Interviewer: The target is a HIT family diadenosine tetraphosphate (Ap4A) hydrolase from Marinomonas: MFELDAVLQKDSVLIGDLKLCQVRLINNRNAPWVILVPKRAYVEEIHQLDHSDRIQLMAESCLMAETMQDLFSPDKLNVAAIGNKVRQLHLHHVARFEADECWPEPVWGKISSKHYSDQELADILQKFKRLLGDELIEPCNG

The starting design is a 66-residue minibinder: MDVEEEILSKMDFEEILRRSKNASQEEVRRLIRKELERIAKENGIEDFDEADVILEFLDRLKRVRR

The predicted pose of the binder on its target:
């Protein structure tokens, strides 16, 4: 049975479910940052997914990249799986700007943390849900 | 002045509607984004909410397509 890691649950807010992945927004207003978490038990690395799931993961990553481009107009996207602290597979998508706090360095260990306000969070979640549209496969309550 | 509405008014709605007939939603969003960026560049419009333009355009397409 799939169960979301407690650290990922604590540090993020649910956007919704795609066919393979649960999509979550990292609660840090200093960098637009989402994670895709494949809904598969005991998966820590991409190669541990079966072939069809690997293809689906890439499709959902591309969908997320297009969505983040539409929403944030970033200078670059950074896409990475980094599981040294949280071993459960989660694929980061981070919108980067040449003016951000740590360009050109990766954000890990280099960016301050500040939560979204309630209004900022509501606005950003609503835009994500509207852009993803019918790709969200079941009613998303959060 | 509503910059997003200025961009929307100059976008070629009929062309995108025609090209979107059998396109995926992702492909339709790419068509819309490319057109709004072209219009913004041609008109020297630098500071606007791209997501708001895309979402409003999608809403207009849905109203026509039912």

Where do they meet?

Designer: The binder's third and fourth helices face two helical stretches of the target, one bearing acidic Glu66 and Asp70, the other basic Lys127 and Arg130 beside greasy Leu131. All structures and binding effects here come from prediction rather than measurement. Each trial modifies the baseline, the best design so far.

Interviewer: How does tryptophan in place of the binder's Leu55 alter the interaction?

Designer: The predicted interaction is diminished. Leu55, on helix 4, rests against the target's Arg130 and Leu131. The variant has no reliable pose, but a bulky indole may not fit there.

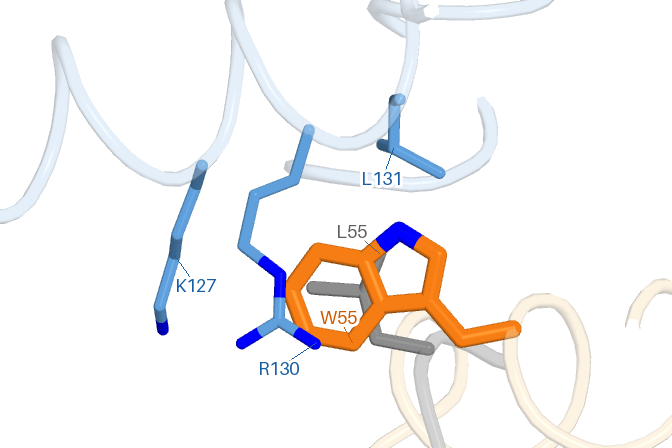
Tryptophan in place of Leu55 near the target's Lys127, Arg130 and Leu131, with the old side chain gray, the new orange and target residues blue. Dashes in these pictures mark polar contacts in a single prediction; the text goes by what most predictions agree on, which may be fewer bonds.

Interviewer: What is expected from leucine in place of Arg30 with alanine in place of Arg33?

Designer: A decrease in predicted affinity. Both helix 3 arginines form salt bridges with the target's Glu66, and Arg33 also reaches its Asp70 and Gln69. Placement becomes uncertain. Losing those charges probably hurts, though I can't divide the blame.

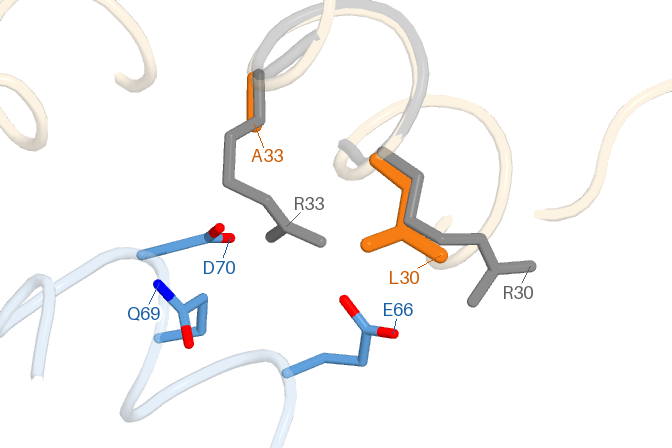
Leucine and alanine in place of Arg30 and Arg33, overlaid on the baseline pose by the target's Glu66, Gln69 and Asp70.

Interviewer: Does binding survive glutamate in place of both Asp49 and Ala51?

Designer: No, it is predicted to weaken. The binder's loop residue Asp49 pairs with the target's Lys127, while Ala51 touches the target's Leu71. No dependable pose emerges. Charge against that leucine could be costly, but neither change is isolated.

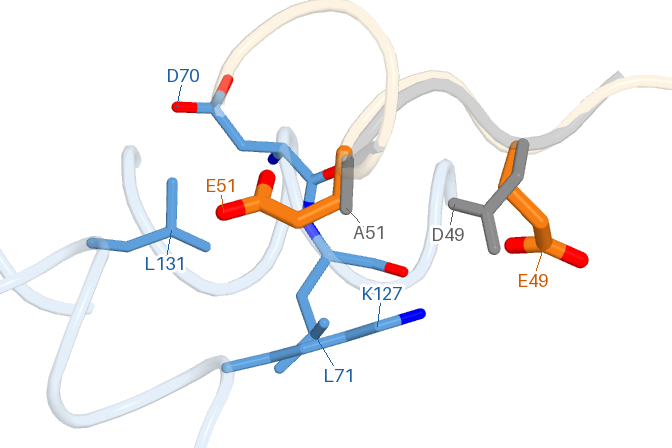
Glutamates in place of Asp49 and Ala51, overlaid on the baseline pose near the target's Asp70, Leu71, Lys127 and Leu131.

Interviewer: What does valine in place of Ile54 do?

Designer: It reduces modelled binding. Ile54, on helix 4, lies against the target's Asp70. Valine is one carbon smaller and may fill that space less well, though its position is unresolved.

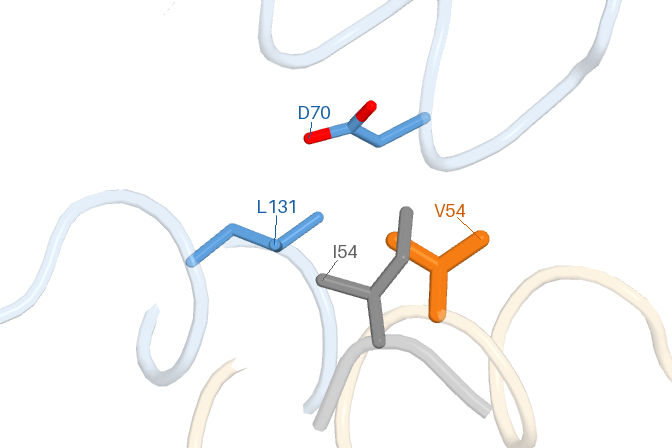
Valine in place of Ile54 near the target's Asp70 and Leu131.

Interviewer: What affinity do you expect with isoleucine in place of Ala51?

Designer: Lower predicted affinity. Alanine meets the target's Leu71 with just a methyl group. With no trustworthy pose, I can only infer that a larger, branched side chain crowds the spot.

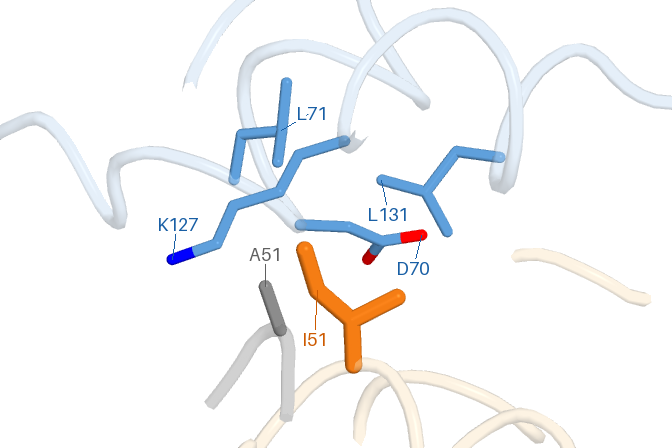
Isoleucine in place of Ala51 among the target's Asp70, Leu71, Lys127 and Leu131.

Interviewer: Does binding hold with glutamate in place of Asp52?

Designer: Yes, it is predicted to stay about the same. Asp52, on helix 4, forms a salt bridge with the target's Lys127. Glutamate keeps the charge, but the pose is too uncertain to confirm the bridge. The baseline stands.

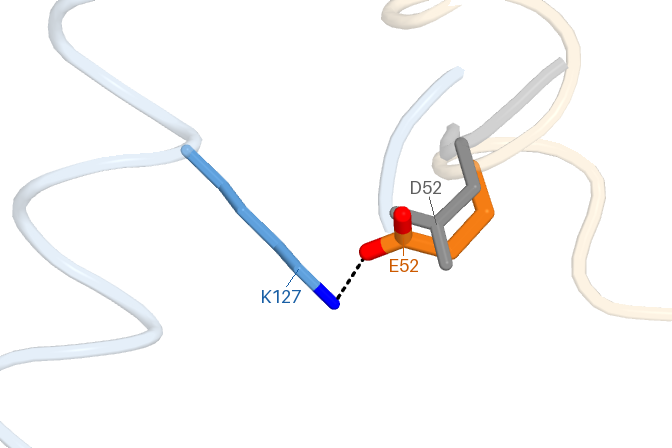
Glutamate in place of Asp52 near the target's Lys127.

Interviewer: How does leucine in place of Arg29 affect the interaction?

Designer: The computed interaction weakens. Arg29, on helix 3, lies against the target's Thr67 and Leu131, hydrogen-bonds to the former's side and the latter's backbone, and pairs with the target's Asp70. The variant cannot be placed reliably, and leucine's side chain can supply none of those polar links.

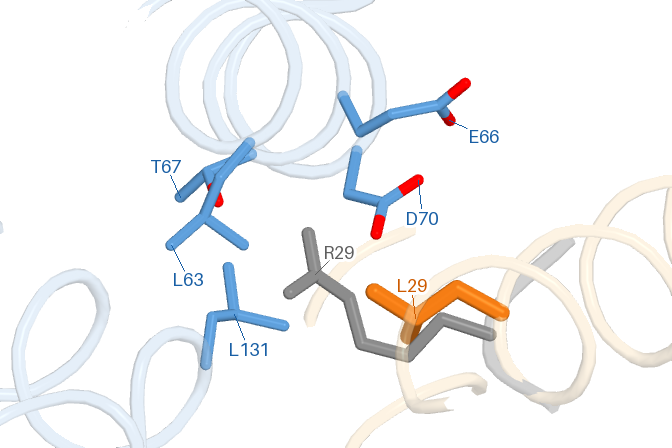
Leucine in place of Arg29, overlaid on the baseline pose near the target's Leu63, Glu66, Thr67, Asp70 and Leu131.

Interviewer: What should I expect from glutamate in place of Arg30?

Designer: A drop in predicted affinity. The arginine's salt bridge with the target's Glu66 presumably gives way to repulsion, although the new arrangement is unclear.

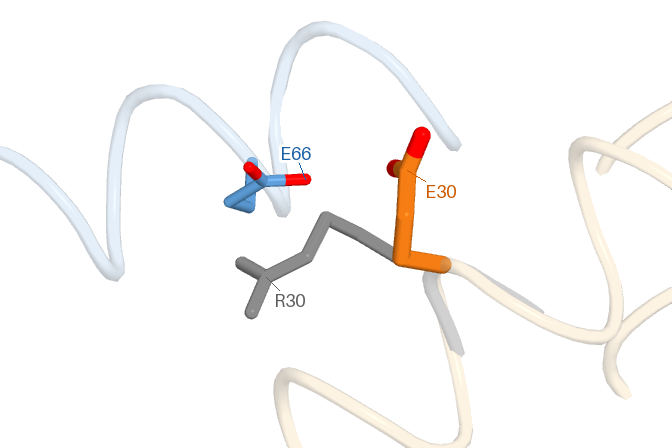
Glutamate in place of Arg30, overlaid on the baseline pose beside the target's Glu66.

Interviewer: Does binding survive asparagine in place of Gln25 with glutamine in place of Glu26?

Designer: Yes, and the prediction improves greatly. On helix 3, Gln25 only grazes the target from Arg130 to Asp134, whereas Asn25 hydrogen-bonds to the backbone of the target's Leu131. Glu26 holds a negative charge against the target's Glu66; neutral Gln26 hydrogen-bonds to it and also contacts the target's Leu63. Relieved repulsion and a new backbone bond plausibly help, but their shares are unknown.

Elsewhere, the binder's Leu55 gains contact with the target's Lys127, which loses its bridge to Asp49, and the binder's Arg33 lets go of the target's Glu66 and Gln69. This becomes the baseline.

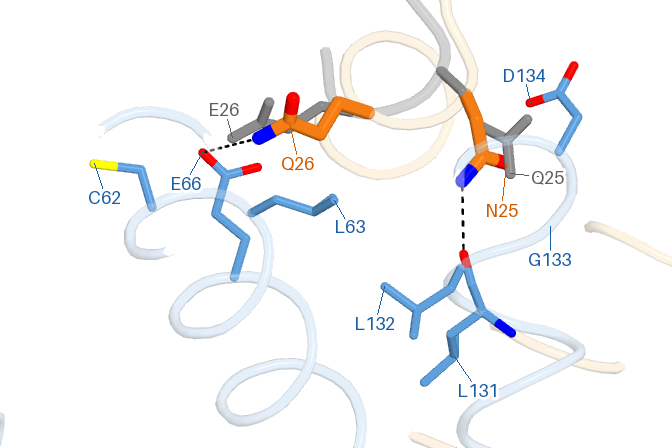
Asparagine and glutamine in place of Gln25 and Glu26, with target residues including Leu63, Glu66 and Leu131.

Interviewer: How does phenylalanine in place of Leu58 alter things?

Designer: Predicted binding falls sharply. Leu58, on helix 4, just brushes the target's Leu131, so that contact explains little. The pose turns unreliable; perhaps the ring disturbs the interface or the binder's own packing.

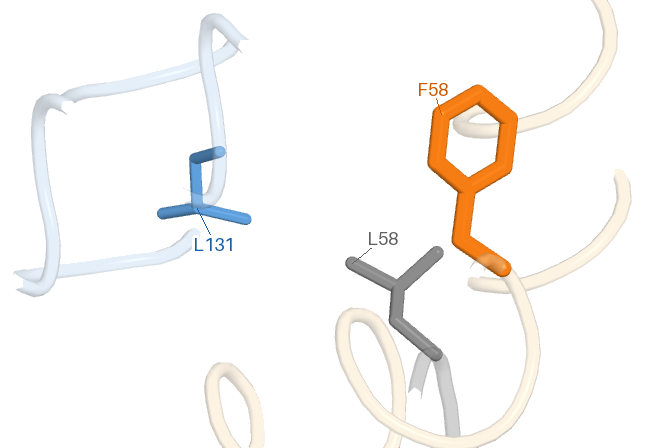
Phenylalanine in place of Leu58 near the target's Leu131.

Interviewer: What is the expected effect of arginine in place of Gln26 with tyrosine in place of Leu55?

Designer: A large decrease in computed affinity. Gln26 fits against the target's Leu63 and Glu66, and Leu55 against its Lys127, Arg130 and Leu131. No convincing pose remains. Both replacements are bigger, and tyrosine echoes the earlier tryptophan, but either could be responsible.

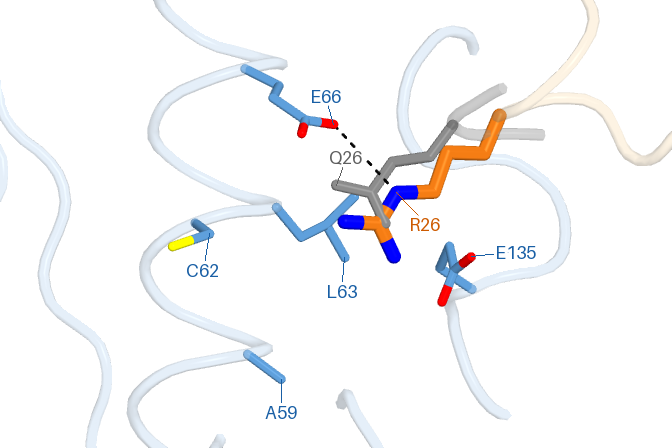
Arginine in place of Gln26, with target residues including Leu63, Glu66 and Glu135.

Interviewer: On this baseline, does binding survive glutamate in place of Asp52?

Designer: Yes, and it is predicted to improve. Neither residue now has a lasting target contact, so contacts don't explain it. Glutamate generally suits helices better, though the same change was neutral earlier. Glu52 joins the baseline.

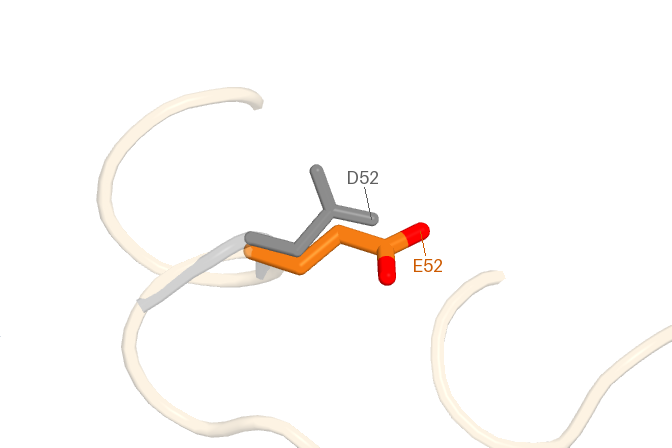
Glutamate in place of Asp52, with no target residue close enough to draw.

Interviewer: How about serine in place of Ala51 with aspartate in place of Lys62?

Designer: The predicted interaction is essentially unaltered. Ser51, still small, keeps alanine's contact with the target's Leu71. On helix 4, Lys62 has no stable partner, whereas Asp62 forms a salt bridge with the target's Arg130. The binder's Leu58 also gains contact and a backbone hydrogen bond with that arginine. Neither change is kept.

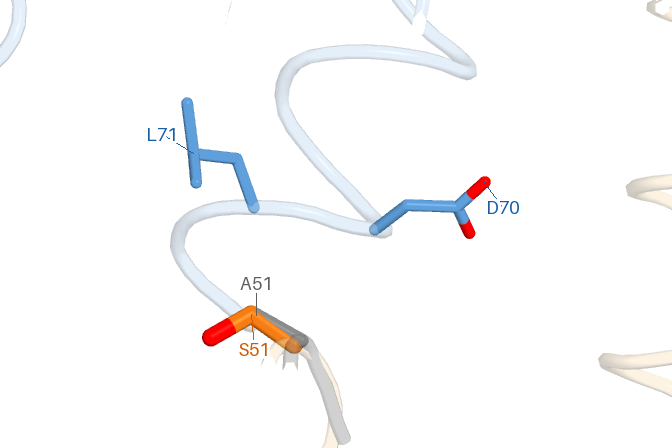
Serine in place of Ala51 near the target's Asp70 and Leu71.

Interviewer: What affinity do you expect from aspartate in place of Lys62 alone?

Designer: No predicted difference to speak of. The previously unpaired position again bridges to the target's Arg130, perhaps gaining little because exposed charges are already well solvated. The baseline stays.

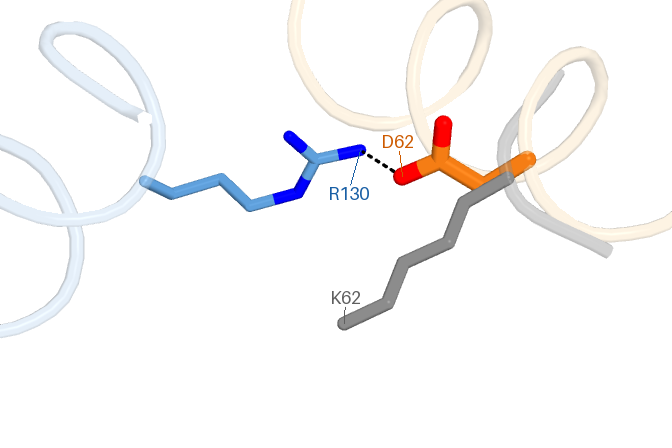
Aspartate in place of Lys62 beside the target's Arg130.

Interviewer: Does binding stay intact with threonine in place of Ser20?

Designer: No, modelled binding weakens. Neither side chain on helix 2 consistently touches the target, so the contacts offer no explanation.

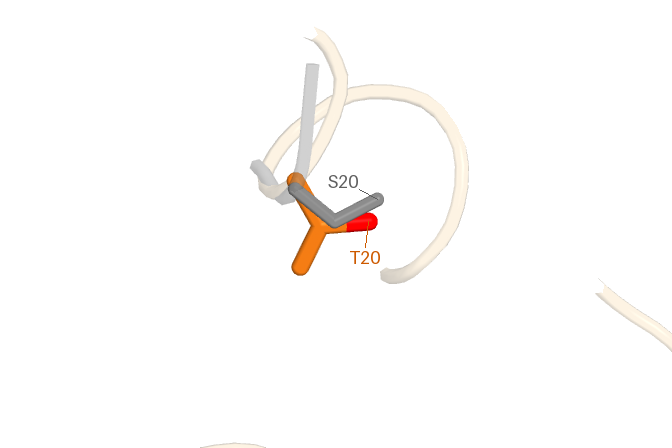
Threonine in place of Ser20, with no target residue within drawing range.

Interviewer: How does arginine in place of Lys10, with aspartate in place of Lys62, alter the interaction?

Designer: The predicted interaction is enhanced, and both changes are kept. Asp62 again pairs with the target's Arg130, as does the backbone of the binder's Leu58 through a hydrogen bond. Position 10, on helix 1, has no persistent target contact before or after. Since Asp62 alone is neutral, Arg10 seems to matter, by itself or in combination, for reasons the contacts don't reveal.

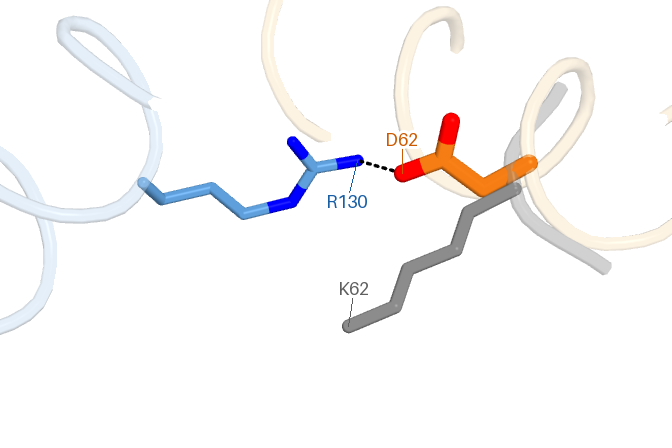
Aspartate in place of Lys62 next to the target's Arg130.

Interviewer: Which design is best overall?

Designer: The one carrying Arg10, Asn25, Gln26, Glu52 and Asp62, predicted to bind far better than the start, with a confidently modelled interface: MDVEEEILSRMDFEEILRRSKNASNQEVRRLIRKELERIAKENGIEDFDEAEVILEFLDRLDRVRR

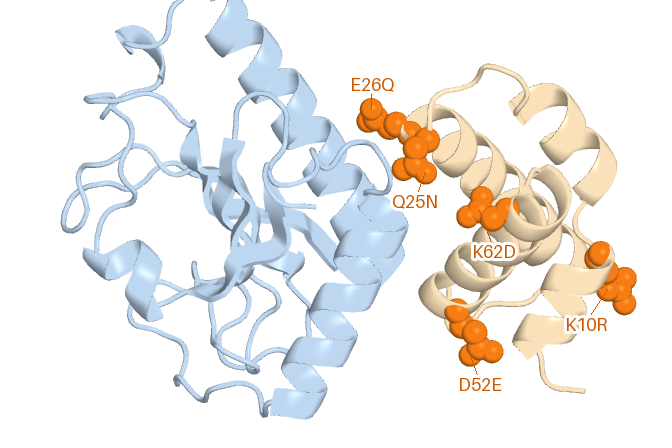
The final complex, target pale blue and binder pale orange, with side chains that differ from the start as orange spheres.

Interviewer: What does this target want from a binder?

Designer: The predictions favor arginines at binder positions 29, 30 and 33 facing the target's Glu66 and Asp70. Nearby, they favor neutral amides: Gln26 against the target's Leu63 and Glu66, and Asn25 bonding to the backbone of its Leu131 and Leu132.

On helix 4, they favor a small residue at 51, isoleucine at 54 and leucines at 55 and 58. The binder's Glu50 bonds to the target's Ser73, while Asp59 and Asp62 pair with the target's Arg130, though the added bridge alone brings no predicted gain.

They argue against acids facing the target's Glu66, stripping the helix 3 arginines, enlarging position 51, shortening 54, and aromatic rings at 55 or 58.